# Nanobody substitutions against an HNH domain-containing protein

The target was an HNH domain-containing protein from Helicobacter cinaedi.

Target sequence: MEKNQDEINNEIRDAKRRYSSLKSRIKKNGGFEFKEFYEWYKEQEKSCYYCGTTEEVLKELFPKKDEDNQQNTDKTQNVKTHKIESKKPSFTGTLHIDRLNPNLGYEPNNCVFACALCNNAKSDMINAENFKKYFGEKMSEFLTALHNDKITNIH

Starting nanobody, numbered sequentially along the chain: QVQLVESGGGLVQAGGSLRLSCAASGFDFSKYVIRWYRQAPGKEREWVAAIVFGNGKTYYADSVKGRFTISRDNAKNTVYLQMNSLKPEDTAVYYCNVRLPNEDGEFYDYWGQGTQVTVSA

A model of the two together, with the target as the first chain:
């Protein structure tokens, strides 16, 4: 399959964006030079390694929130803290880069794409092989069911 | 103690070949990515090539792809860089590198002393 120049440019831009978000973890934990990352990236399907759910489906399930809500008026009613406004974590559909073995760096044979749900549920407590074997299919069934409900619930 | 010792550098005419070696000790060689970097006088160190543990997949900077080949011999704990079709711009000190975790799990770069490669026109 041959790619035209616009597709190649978009691919490089996407790879640079993902690499940029990973750079601090690479500095801390070791890992990819960008050219190594780009070659790895081109080999990947954009789907979760553990459950198989595609990034496209994940983005439909967990769309990016509107960033215009920085007013934080609800937090003034929770009152007594004047120091730090915390941003609550939220799931997004963007795939994370997870290490199969967390004792090794972000290297080409040690990295996979993982959805936010699998990434958070696995953490560093469950090895990647066991997580995929025992939770992957069930997570896939769950996310498929949610997606089907979302796209069929017109009324 | 982690050690990386490069050898095989020298003076060669443009178009020639050299094979660099990196002998490694003090860590489990089979578990870590080994990389070659190079540094020309007055320039920043630049990445050249990498070889991954396990499947042995290799990666190259665009400037050397097709001319350089990285390989490893796990029995000898040695990584090689076969450099063909050498150009004057390949002149540099060549370093091998490994990134290893310490007791706290933080990764540190370890470097050899380097081996000089000089390519004359």
């Amino acid at each position: 399959m041959e790619k035209n120049q616009d597709e190649i440019n978009n691919e490089i831009r996407d790879a640079k964006r993902r690499y940029s978000s990973l750079k601090s973890r690479i500095k801390k934990n070791g890992g990819f030079e960008f050219k190594e990352f780009y070659e790895w990236y081109k080999e990947q399907e954009k789907s979760c390694y553990y459950c198989g759910t595609t990034e496209e489906v994940l983005k439909e399930l967990f769309p990016k929130k509107d960033e215009d809500n920085q007013q934080n008026t609800d937090k003034t009613q929770n009152v007594k803290t004047h120091k730090i406004e915390s941003k609550k974590p939220s799931f997004t559909g963007t795939l994370h880069i997870d290490r199969l073995n967390p004792n090794l760096g972000y290297e080409p044979n040690n990295c996979v794409f993982a959805c936010a749900l699998c990434n958070n549920a696995k953490s560093d407590m469950i090895n990647a092989e066991n997580f995929k074997k025992y939770f992957g299919e069930k997570m896939s069934e769950f996310l498929t069911a949610l997606h089907n409900d979302k796209i069929t619930n017109i009324h | 103690q982690v050690q990386l010792v490069e050898s095989g550098g020298g003076l060669v005419q443009a178009g020639g070949s050299l094979r660099l070696s990196c002998a490694a000790s003090g860590f489990d060689f089979s578990k870590y990515v080994i990389r070659w970097y190079r540094q020309a006088p007055g320039k920043e160190r630049e990445w050249v090539a990498a070889i991954v543990f396990g499947n042995g997949k290799t990666y190259y900077a665009d400037s050397v792809k097709g001319r350089f080949t990285i390989s490893r011999d796990n029995a000898k704990n040695t990584v090689y860089l076969q450099m063909n079709s050498l150009k004057p711009e390949d002149t540099a000190v060549y370093y091998c590198n490994v990134r290893l975790p310490n007791e706290d799990g933080e990764f540190y770069d370890y470097w050899g002393q380097g081996t000089q490669v000089t390519v004359s026109a």

All structures and outcomes here were predicted computationally, and real binding may differ.

## Y to Q at position 32, Y to M at position 59

The modelled interface deteriorated sharply relative to the starting design. The binder's Y32, in CDR1, had rested against target L104, while Y59, in CDR2, lay against target E36, E39 and P108. Flexible side chains may have been poor replacements for these broad rings, but the mutant could not be placed reliably, and neither substitution was tested alone.

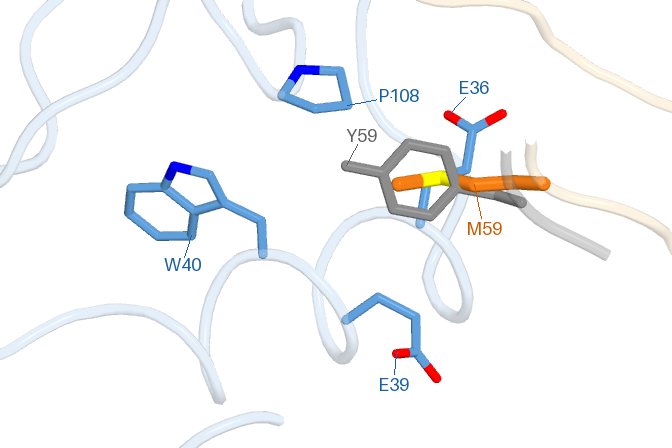
Y to M at position 59 near target E36, E39, W40 and P108, with the old side chain gray, the new one orange and target residues blue. Here and below, any dashes link polar atoms that lie close in one sampled model; some don't hold up in repeat predictions, and the text doesn't count them.

## A to N at position 50, Y to K at position 59, F to S at position 107

Predicted affinity decreased, and the starting design was kept. In CDR2, A50 had touched target E36 and Y59 had covered E36, E39 and P108. In CDR3, F107 had leaned on target N29, G30, L104 and G105. All three positions became more polar, but with the mutant's placement uncertain, the cause remained open.

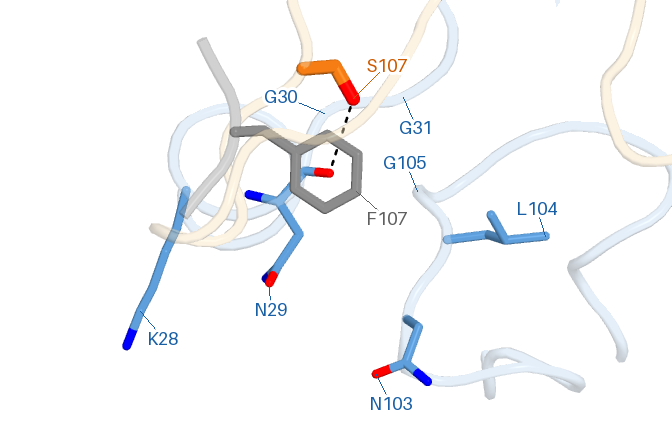
F to S at position 107 near target N29, G30, L104 and G105.

## F to A at position 53, Y to N at position 59, E to Y at position 106

The predicted effect was strongly negative, again leaving the starting design in place. F53, in CDR2, had contacted target L104 and N109, with a backbone hydrogen bond to the latter, whereas E106, in CDR3, only grazed target K28. Removing the rings at 53 and 59 together plausibly cost packing surface, though no dependable arrangement emerged to confirm this.

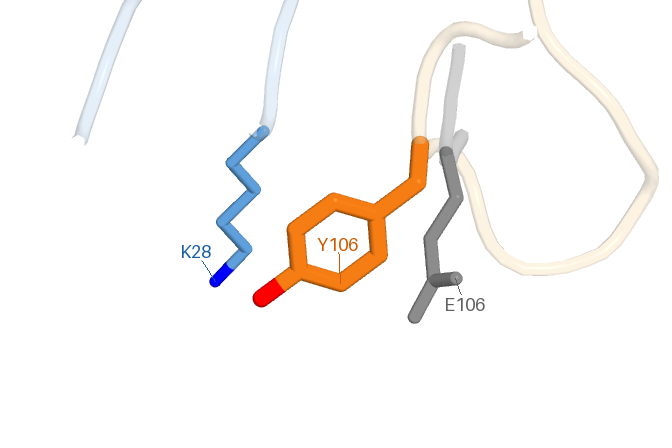
E to Y at position 106 near target K28, with the mutant overlaid on the earlier design's pose.

## F to P at position 29, K to Q at position 31

This CDR1 pair was predicted to improve binding and became the best design so far. Position 29 had no lasting target contact before or after, and both K31 and Q31 merely brushed target L104.

Elsewhere, binder W47 gained packing on target E39 but lost its contact with E33 and its hydrogen bond to E36. Binder Y59 reached target W40, R35 lost a hydrogen bond to the target's G31 backbone, and D62 approached the like-charged target E39. Proline may have reshaped the loop, but these mixed changes did not clearly explain the gain.

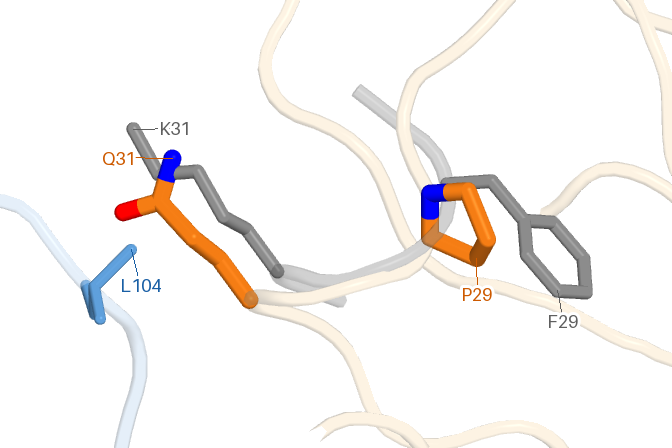
K to Q at position 31 and F to P at position 29, with target L104.

## F to L at position 107

Predicted affinity increased, and L107 was carried forward with P29 and Q31. F107 had touched target N29, G30 and L104, whereas leucine kept only L104, a suitable hydrophobic partner.

Binder R99 gained packing on target G30 and G31, and the Q31 backbone formed a hydrogen bond to target N109. Binder V33 lost contact with target E107, and both Y37 and R99 let go of target E33. The smaller side chain may have let CDR3 settle closer to the glycines.

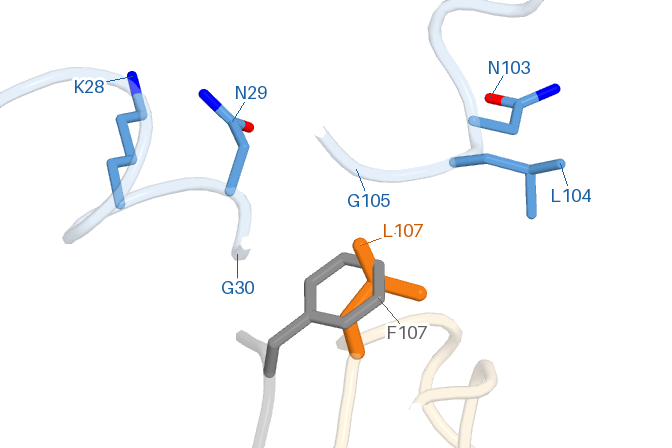
F to L at position 107 near target N29, G30 and L104.

## A to V at position 50, G to N at position 54

These CDR2 substitutions brought a large predicted loss against the best design so far and were dropped. V50 pressed on target E36, which alanine had only skimmed, and N54 met target N109 where glycine had made no stable contact. Binder Y59 gained target E43, while R99 lost target G31.

The added contacts did not account for the result. Glycine permits backbone shapes that other residues disfavor, so replacing it may have strained the loop.

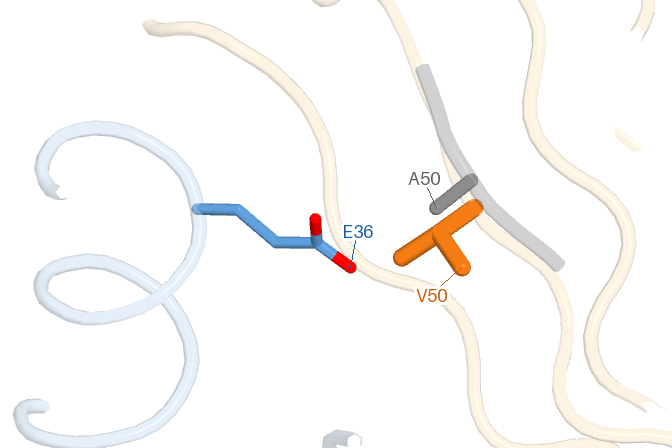
A to V at position 50 beside target E36.

## V to E at position 52, N to T at position 55, E to G at position 106

The modelled interface deteriorated greatly, leaving no trustworthy docking arrangement. Of the three original residues, only V52, in CDR2, had consistently touched the target, at N109. A charge at this packing site was a plausible cause, although the other substitutions could have disturbed CDR2 or CDR3.

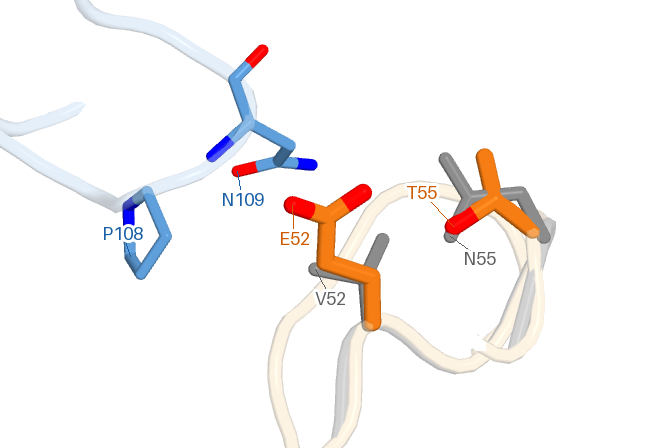
V to E at position 52 and N to T at position 55 near target P108 and N109, overlaid on the earlier design's pose.

## A to V at position 50, F to W at position 53, L to N at position 107

The predicted effect was positive, and all three substitutions joined the best design so far. N107 kept leucine's contact with target L104 and added hydrogen bonds to the backbones of target N29 and N103, exposed polar groups well suited to an amide. V50 again packed against target E36, and binder Y59 reached target E43. Neither F53 nor W53 held a persistent contact.

The hydrogen bonds offered a likely explanation, but no substitution was isolated. Tolerance of V50 here suggested that N54 had been the liability in their earlier pairing.

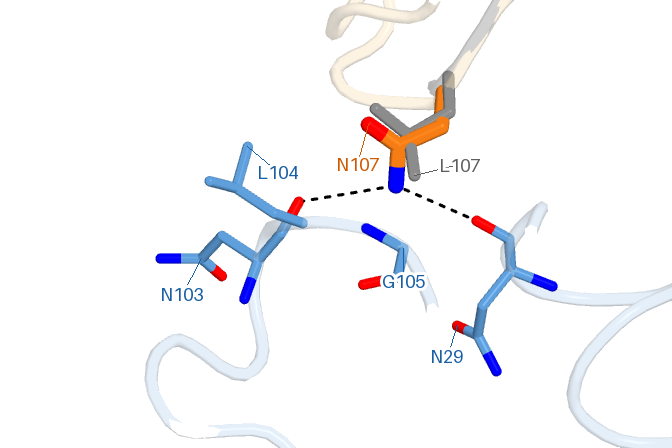
L to N at position 107 near target N29, N103 and L104.

## R to H at position 35

Predicted affinity decreased steeply, so arginine stayed. At the end of CDR1, R35 had lain against target E36 and formed salt bridges with target E36 and E107. Histidine managed only a hydrogen bond to E36. Binder V33 regained target E107, while R99 lost target G31. Being shorter and mostly uncharged, histidine probably could not span and neutralize the glutamates.

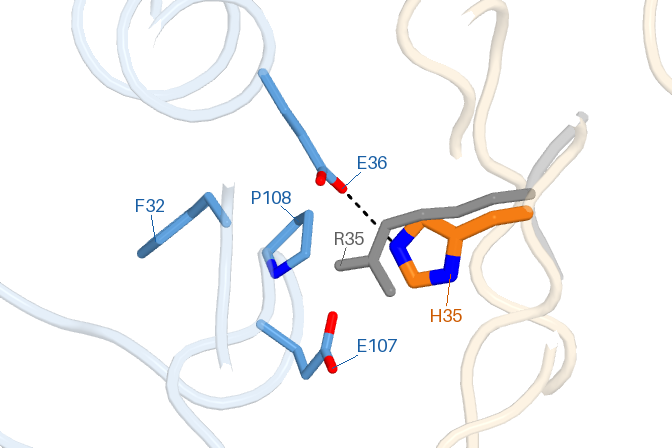
R to H at position 35 near target F32, E36, E107 and P108.

## V to R at position 52

This substitution was predicted to impair binding severely and was discarded. Valine had sat against target N109, and with arginine the complex could not be modelled convincingly. Together with the earlier glutamate mutant, this suggested that the site suited a compact, neutral side chain better than a longer one of either charge.

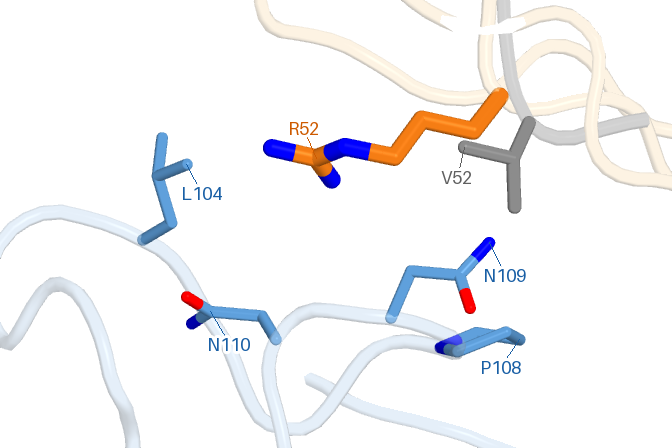
V to R at position 52 near target L104, P108, N109 and N110.

## Y to V at position 59, R to K at position 99, E to P at position 106

A large predicted loss left the best design so far unchanged. Y59 had spanned target E39, W40, E43 and P108, but valine touched K35, E36 and E39 instead. In CDR3, R99 had packed on target G30 and G31 and formed a salt bridge with target E107, whereas lysine retained only G30. P106 just brushed target K28, which glutamate had not stably reached.

Nearby, binder R35 and Y37 gained hydrogen bonds but R35 and W47 lost packing. These shifts probably could not offset the missing ring and salt bridge.

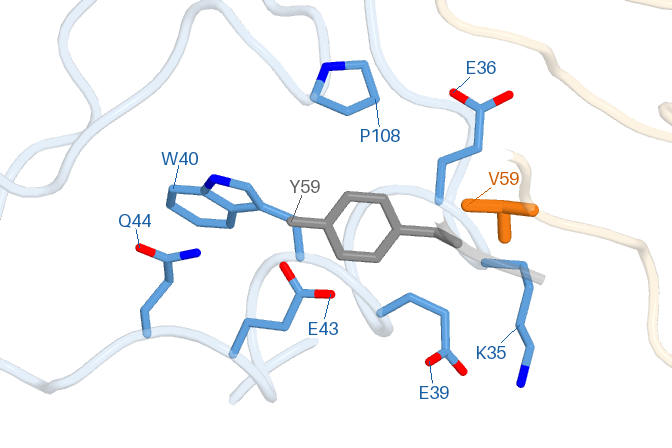
Y to V at position 59 near target K35, E36, E39, W40, E43 and P108.

## Y to R at position 59, R to V at position 99

The modelled interface deteriorated markedly, and the mutant's position on the target was unresolved. Arginine at 59 might have complemented target E39 and E43, but it replaced a ring that also contacted W40 and P108. Valine at 99 could not reproduce the salt bridge to target E107. Either substitution could have been responsible.

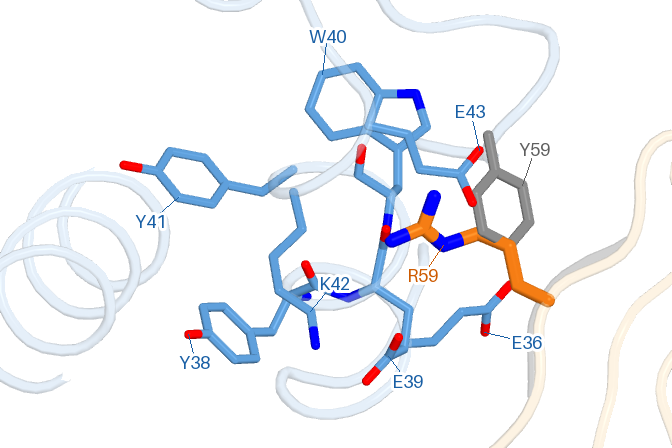
Y to R at position 59 near target E36, E39, W40 and E43, overlaid on the earlier design's pose.

## Y to S at position 59, R to K at position 99

Predicted affinity fell far below that of the best design so far, and no reliable complex emerged. Serine kept a hydroxyl but lacked the ring that had covered target W40 and P108. Lysine kept the charge but lacked arginine's flat guanidinium group, which may have suited target G30, G31 and E107 better.

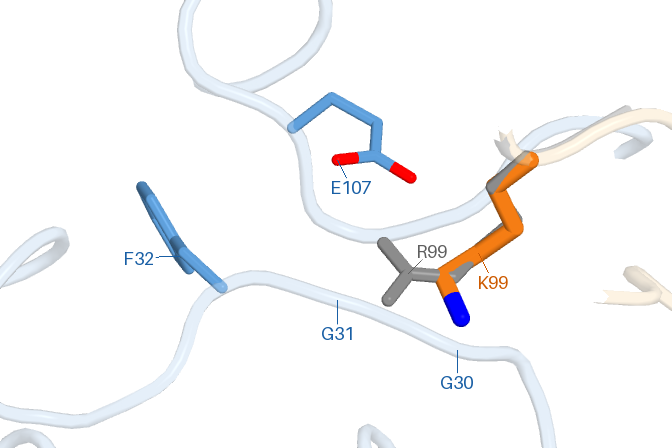
R to K at position 99 near target G30, G31 and E107, overlaid on the earlier design's pose.

## R to S at position 35, E to A at position 106

The predicted effect was heavily negative, with the binder's orientation left uncertain. E106 had held no regular target contact, so the likelier cause was losing the salt bridges from R35 to target E36 and E107, consistent with the histidine mutant.

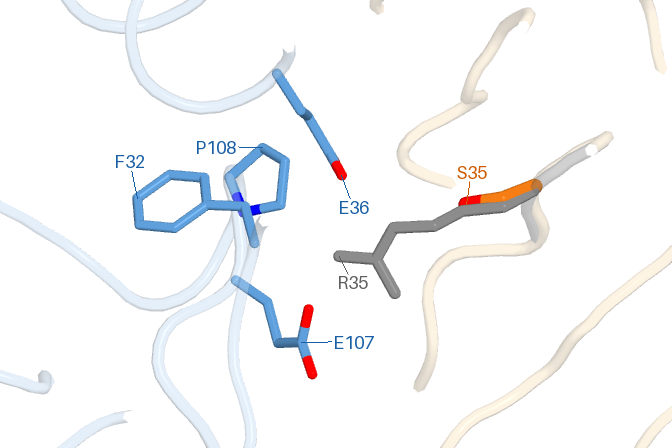
R to S at position 35 near target E36 and E107, overlaid on the earlier design's pose.

## Y to S at position 32, V to T at position 33, R to N at position 99

This mutant was predicted to impair binding greatly and was not kept. In CDR1, S32 lost tyrosine's faint contacts with target L104 and N109, and T33 exchanged valine's packing on N109 for a hydrogen bond. N99 only grazed target N29, G30 and E107. The new hydrogen bond probably could not compensate for arginine's lost salt bridge and packing.

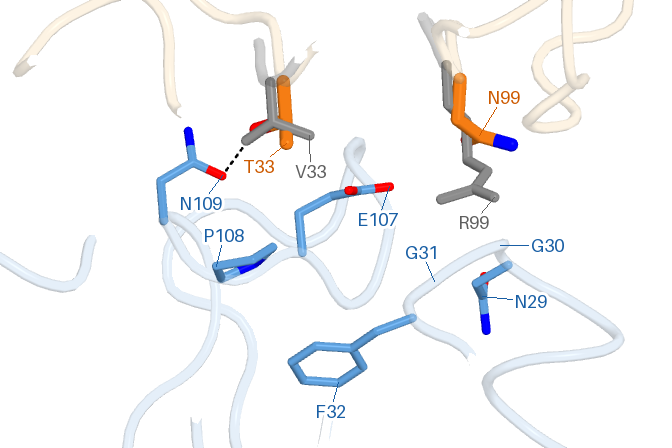
R to N at position 99 and V to T at position 33 near target G30, G31, E107 and N109.

## Final design and target preferences

The best design overall carried P29, Q31, V50, W53 and N107. It showed a large predicted gain over the start and a confidently modelled interface.

Final sequence: QVQLVESGGGLVQAGGSLRLSCAASGFDPSQYVIRWYRQAPGKEREWVAVIVWGNGKTYYADSVKGRFTISRDNAKNTVYLQMNSLKPEDTAVYYCNVRLPNEDGENYDYWGQGTQVTVSA

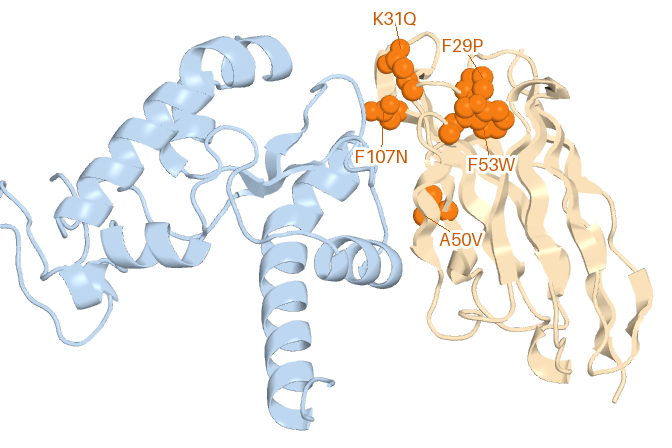
The final complex, with the target pale blue, the binder pale orange and side chains differing from the start as orange spheres.

The predictions favored positive charge facing the target's acidic surface: binder R35 with E36 and E107, R99 with E107, K57 with E43, and K65 with E39. They also favored aromatic packing along the target's helix, from binder W47 on K35, E36 and E39, and Y59 on E39, W40, E43 and P108.

Compact valines suited binder position 50, against target E36, and positions 33 and 52, against target N109, which also hydrogen-bonded to the binder's Q31 backbone. Binder P101 and N107 covered target L104. At 107, the predictions favored leucine over phenylalanine, and the best combination had an amide bonding to the target's N29 and N103 backbones.

The clearest things to avoid were replacing binder R35 and putting a long, charged residue at 52. The predictions also favored keeping binder Y32, G54, Y59 and R99, although these were only ever changed alongside other positions.